# Substitutions in a minibinder against a Clostridiaceae HPt domain-containing protein

The target is an HPt domain-containing protein from Clostridiaceae.

Target sequence: METVSCRYDIEGLAKDMEVDLTTISTLYSEYFLEMKENIYKSETLCAKEDYASLERIIHNIKGTSISLNIKDIYYTSLSLDNQLKNNKCEQATCGINTINELFNEAEKDIKEFFHQNGIEL

Starting binder sequence: SEEEEIRRLLAKSRRAMKEILELIEDVEENGDDEDSEEELEELEDRYDAEEYLYSVLIKIIRNRSR

Nothing here is measured in a lab: the structures are predicted, and each effect is judged by how the model rates the interface.

1. D45->Q/L57->W is predicted to be harmful, so the starting design remains the running best. On the binder's second helix, D45 forms a salt bridge with target K62, while L57 only grazes target L27. Glutamine removes the charge and tryptophan adds considerable bulk. Either could be responsible, but the variant cannot be placed reliably on the target, so there are no new contacts to compare.

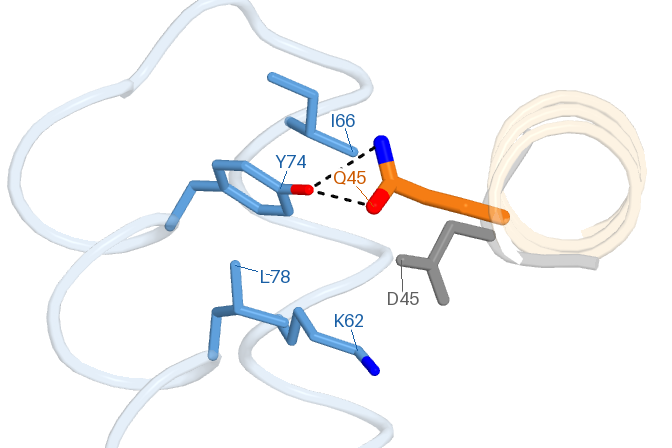
The binder's D45->Q substitution, with the old side chain in gray, the new one in orange and target K62, I66, Y74 and L78 in blue. Each close-up shows one of several predicted models, with close polar atoms joined by dashes; the text follows the consensus of the predictions, so the two can differ.

2. L53->F scores above the starting design and becomes the running best. Leucine at this second-helix position rests against target M17 alone, whereas phenylalanine also reaches target L27 and S67. The larger, flat ring probably fills a mostly hydrophobic space that leucine leaves partly empty.

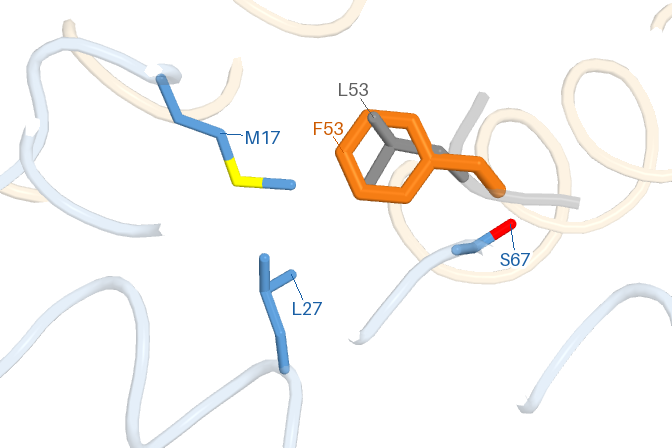
Binder L53->F beside target M17, L27 and S67.

3. With V56->I, the modelled interaction gets much stronger, and the substitution is carried forward. One turn along from binder F53, valine lies against target E30. Isoleucine keeps that contact and adds target T64, suggesting that its extra carbon improves the fit. Nearby, binder Y52 gains packing against target H59, while binder K59 loses its salt bridge to target E30.

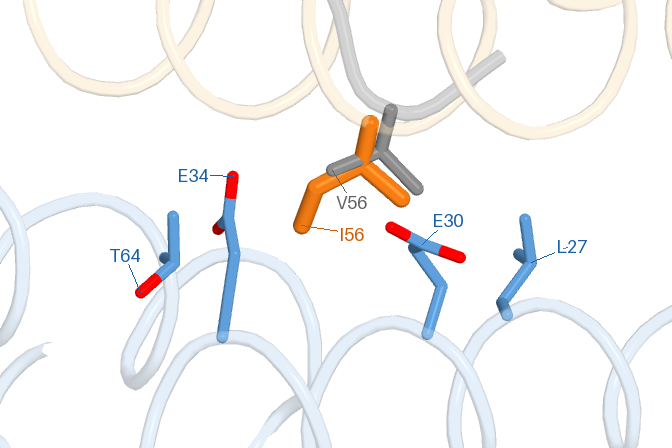
Binder V56->I among target L27, E30, E34 and T64.

4. E2->M/Y52->G is expected to give a weaker binder and is dropped. At the start of the first helix, methionine trades the hydrogen bond from binder E2 to target T26 for broader packing on target T22, T23 and T26. On the second helix, glycine removes a ring that covers target H59, N60 and T64. That lost surface seems the likelier cause, though this variant does not separate the two substitutions.

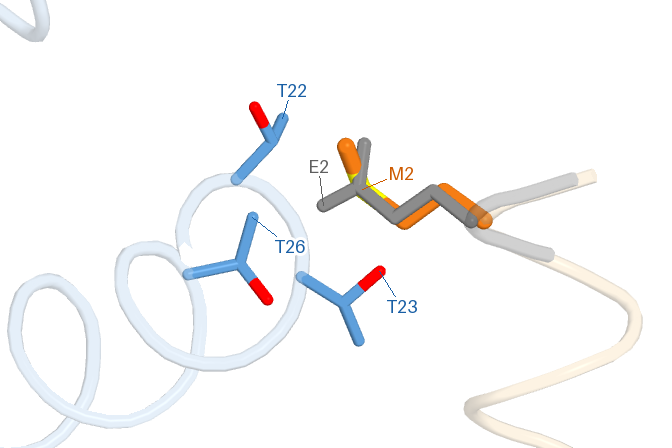
Binder E2->M with target T22, T23 and T26.

5. E2->D is predicted to be harmless but brings no gain, so the running best keeps E2. The shorter side chain still lies against target T23 and hydrogen-bonds to it in place of target T26. It also sits near the like charge of target D20. The particular hydrogen-bond partner at this end of the binder appears to matter little.

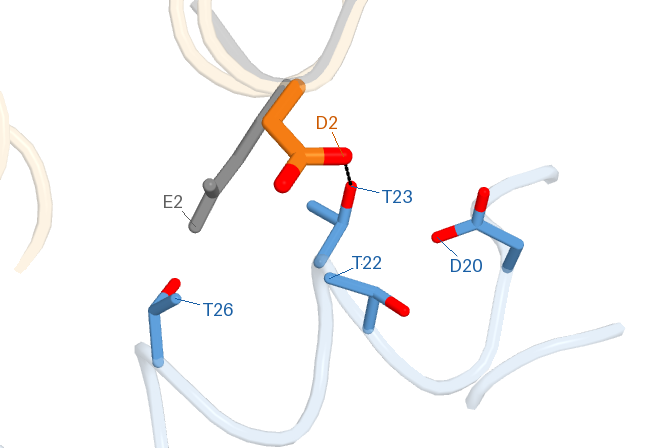
Binder E2->D near target D20, T22, T23 and T26.

6. E5->D scores about level with the running best and is not kept. On the first helix, binder E5 packs against target V19 and T23 and hydrogen-bonds to T23 and the backbone of target D20. Aspartate retains only the V19 contact, but it also avoids the close approach to D20's negative charge. The lost bonds may be worth little, or reduced repulsion may offset them.

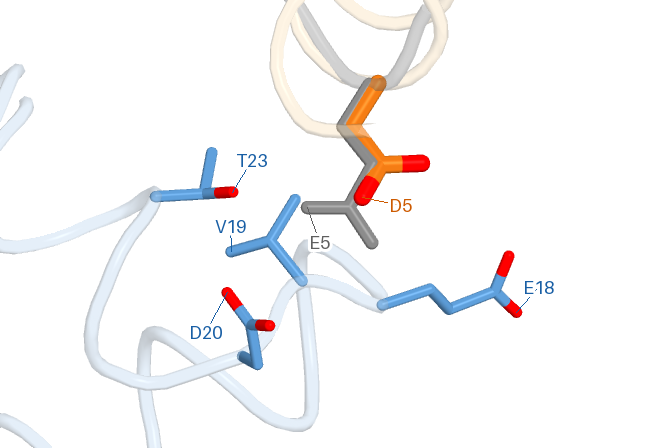
Binder E5->D alongside target E18, V19, D20 and T23.

7. L9->F/Y52->K is predicted to be very harmful and is discarded. In the running best, binder L9 on the first helix sits against target M17 and V19, and binder Y52 covers target H59, N60 and T64. The variant has no dependable bound arrangement. Phenylalanine might crowd its site, or lysine might be a poor replacement for the ring, but neither can be singled out from this pair.

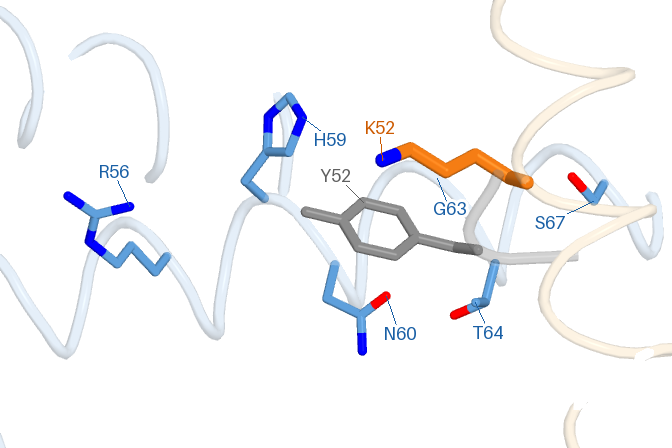
Binder Y52->K with target R56, H59, N60, G63, T64 and S67.

8. D45->G makes the modelled interaction much weaker, and D45 stays. The salt bridge to target K62 disappears, glycine makes no lasting contact in its place, and binder A49 loses its packing against target G63. The charge pair probably anchors this part of the second helix, which would also fit variant 1. Glycine's tendency to loosen helices may add to the loss.

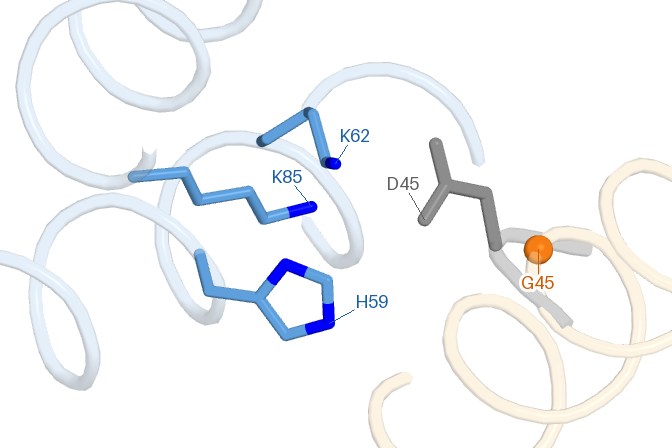
Binder D45->G near target H59, K62 and K85.

9. I60->L scores far below the running best and is set aside. On the second helix, isoleucine spans target T26, L27 and E30, while leucine holds only L27. The binder's first helix also loses contacts with target T23 and T26, and a restored salt bridge from binder K59 to target E30 does not make up the difference. The two side chains are equal in size, so the fit seems to depend on where they branch.

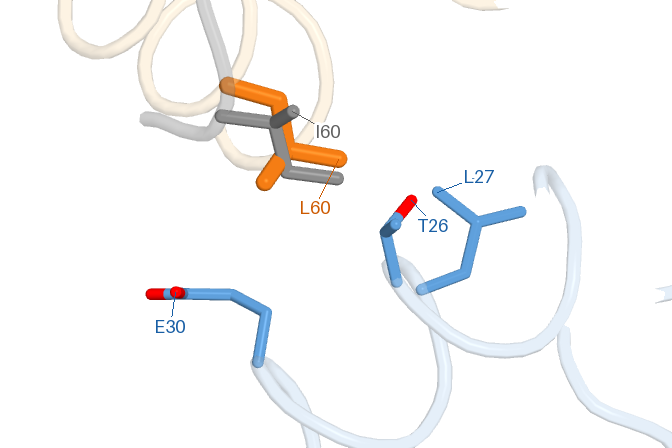
Binder I60->L against target T26, L27 and E30.

10. L9->M/F53->I is expected to be a much weaker binder, and neither substitution is kept. Methionine preserves the contacts of binder L9 with target M17 and V19. Isoleucine at binder position 53 still meets target M17 and S67 but no longer reaches L27. Loss of the ring is a plausible cause given variant 2, although methionine may also contribute, since binder E2 and E5 on its helix lose contacts too.

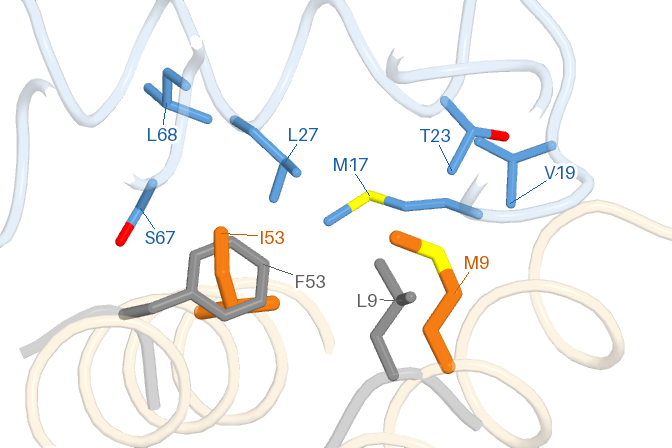
Binder L9->M/F53->I with target M17, V19, T23, L27, S67 and L68.

11. N63->K/R64->L is predicted to be helpful, and both substitutions enter the running best. Near the end of the second helix, binder N63 only brushes target E30, whereas the longer, positive lysine forms a salt bridge with it. Binder R64 has marginal contact with target T26, and leucine there makes no consistent contact. The new charge pair is the likely explanation, but its effect is not isolated.

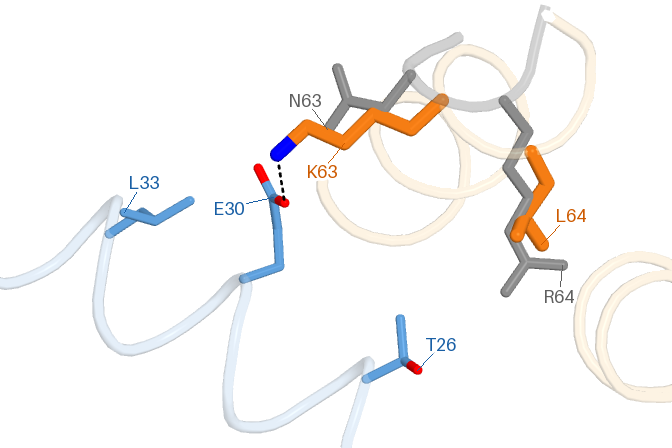
Binder N63->K/R64->L near target T26, E30 and L33.

12. R8->K leaves the modelled interaction essentially unchanged, so R8 is retained. This first-helix arginine packs against target E18, forms a salt bridge with it, and hydrogen-bonds to the backbone of target M17 and E18. Lysine holds none of these contacts, but binder K12 takes up a salt bridge to E18. That replacement may explain why the loss costs so little.

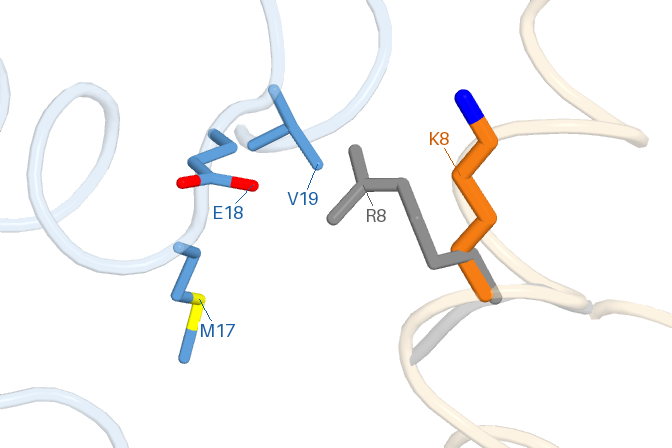
Binder R8->K beside target M17, E18 and V19.

13. L9->F on its own scores far below the running best and is rejected. Leucine fits against target M17 and V19, while the phenylalanine variant yields no trustworthy complex. The ring may be too bulky for the site, though there are no contacts to confirm it. This substitution could account for variant 7 by itself, which leaves the effect of Y52->K unknown.

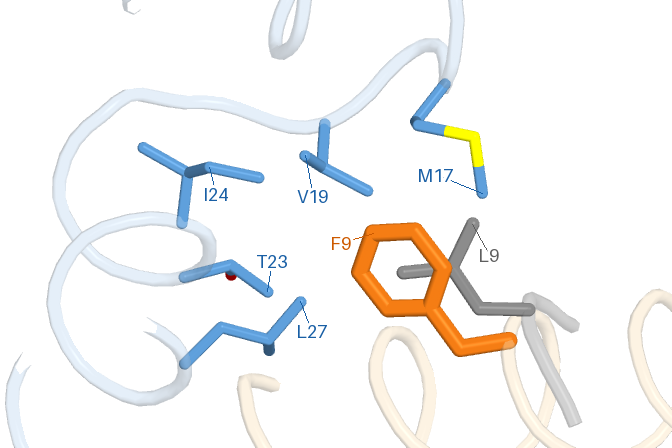
Binder L9->F among target M17, V19, T23, I24 and L27.

14. Y52->G alone is predicted to be harmful, and the tyrosine stays. Its packing across target H59, N60 and T64 gives way to glancing contact with target G63 and T64. Lost surface, perhaps with a more flexible helix, is the probable cause. The decline in variant 4 can therefore be explained without blaming E2->M.

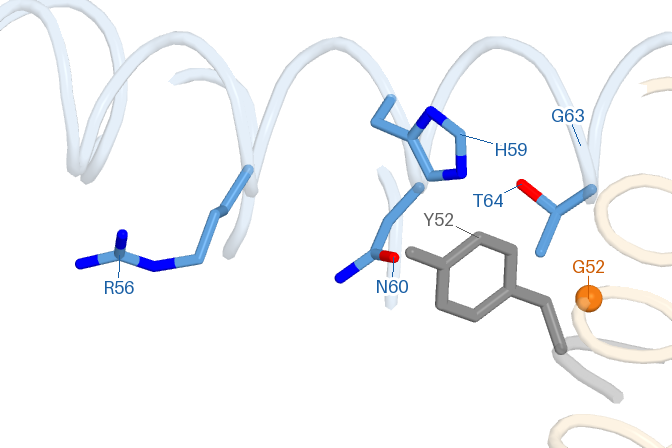
Binder Y52->G with target R56, H59, N60, G63 and T64.

15. E5->M is expected to bind about as well as the running best and is not adopted. Methionine lies along target V19, D20 and T23, giving up glutamate's hydrogen bonds together with its unfavorable charge beside D20. Taken with variant 6, this suggests that binder position 5 does not depend on those bonds.

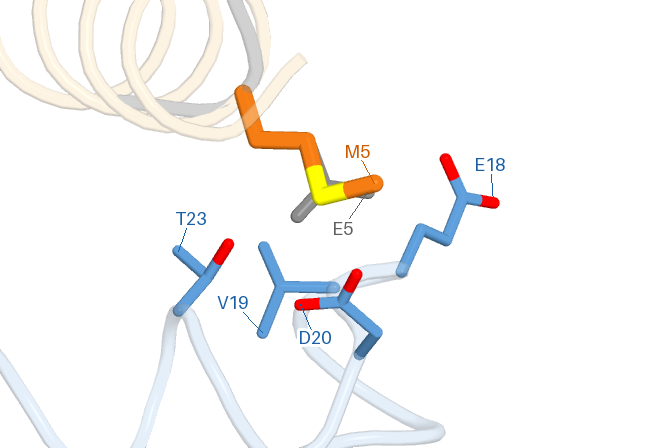
Binder E5->M alongside target E18, V19, D20 and T23.

16. I56->L is predicted to be harmless, with no advantage, and the running best keeps I56. Isoleucine contacts target E30, E34 and T64, while leucine shifts to target L27, E30 and Y31. Since leucine does as well without T64, the gain over valine in variant 3 probably reflects added hydrophobic volume more than that one contact.

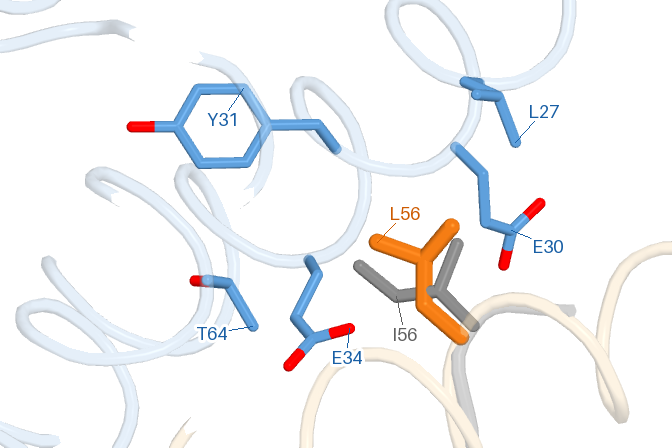
Binder I56->L among target L27, E30, Y31, E34 and T64.

17. Y52->Q scores on a par with the running best, which stays as it is. Of tyrosine's contacts with target H59, N60 and T64, glutamine keeps only N60. An aromatic ring thus seems unnecessary. The contrast with glycine suggests that it is enough for a side chain to reach the target or to support the helix.

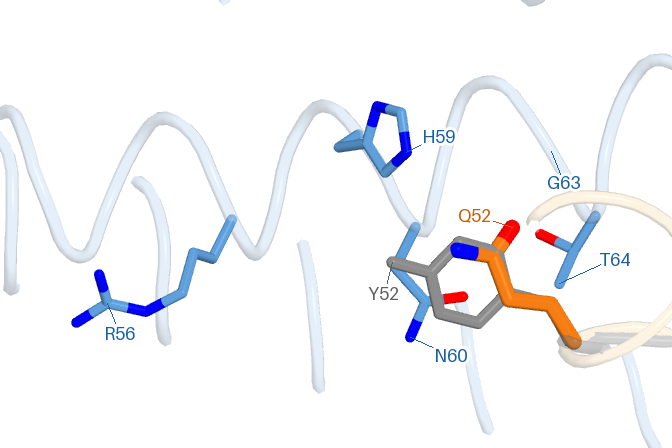
Binder Y52->Q facing target R56, H59, N60, G63 and T64.

18. With Y52->G/K63->Q, the modelled interaction gets weaker, and the variant is dropped. Glycine again leaves only faint contact, here with target N60 and T64. Glutamine at binder position 63 replaces the salt bridge to target E30 with a hydrogen bond. Because Y52->G alone gives a comparable decline, the result does not establish what the lysine's charge is worth.

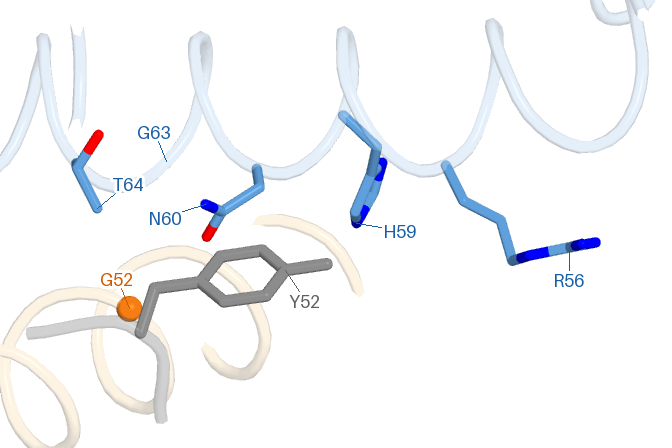
Binder Y52->G near target R56, H59, N60, G63 and T64.

The best design overall is variant 11, which carries L53->F/V56->I/N63->K/R64->L. It scores far above the starting design, and its interface is predicted with confidence.

Final binder sequence: SEEEEIRRLLAKSRRAMKEILELIEDVEENGDDEDSEEELEELEDRYDAEEYFYSILIKIIRKLSR

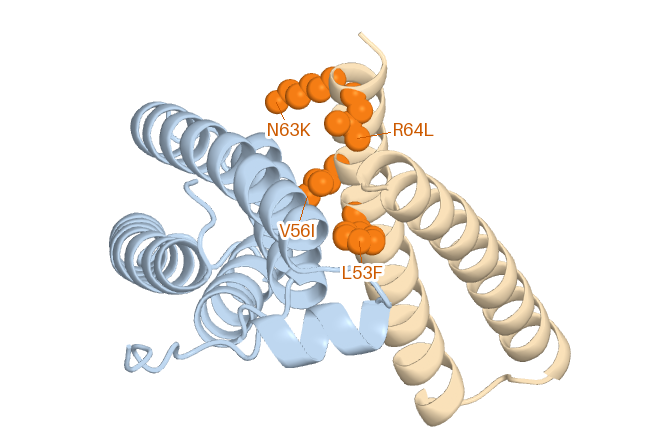
The whole final complex, with the target in pale blue, the binder in pale orange and the side chains that differ from the start as orange spheres.

The predictions favor a closely fitted hydrophobic core, supplied mainly by the binder's second helix. At binder position 53, they prefer phenylalanine, which spans target M17, L27 and S67. Binder position 56 does better with more bulk than valine, and either isoleucine or leucine serves. Binder position 60 is more selective, favoring isoleucine across target T26, L27 and E30. From the first helix, binder L9 completes the core against target M17 and V19.

Around that core, the predictions favor complementary charges: binder D45 opposite target K62 and, less certainly, binder K63 opposite target E30, whose benefit is seen only together with R64->L. Binder position 52 accepts tyrosine or glutamine near target N60. The first helix's polar positions are more forgiving, tolerating aspartate at 2, aspartate or methionine at 5, and lysine at 8, none with a gain.

The binder substitutions to avoid, on these predictions, are phenylalanine at 9, glycine at 45 or 52, and leucine at 60. D45->Q/L57->W and L9->M/F53->I are also disfavored as pairs, though the share of each substitution is unresolved.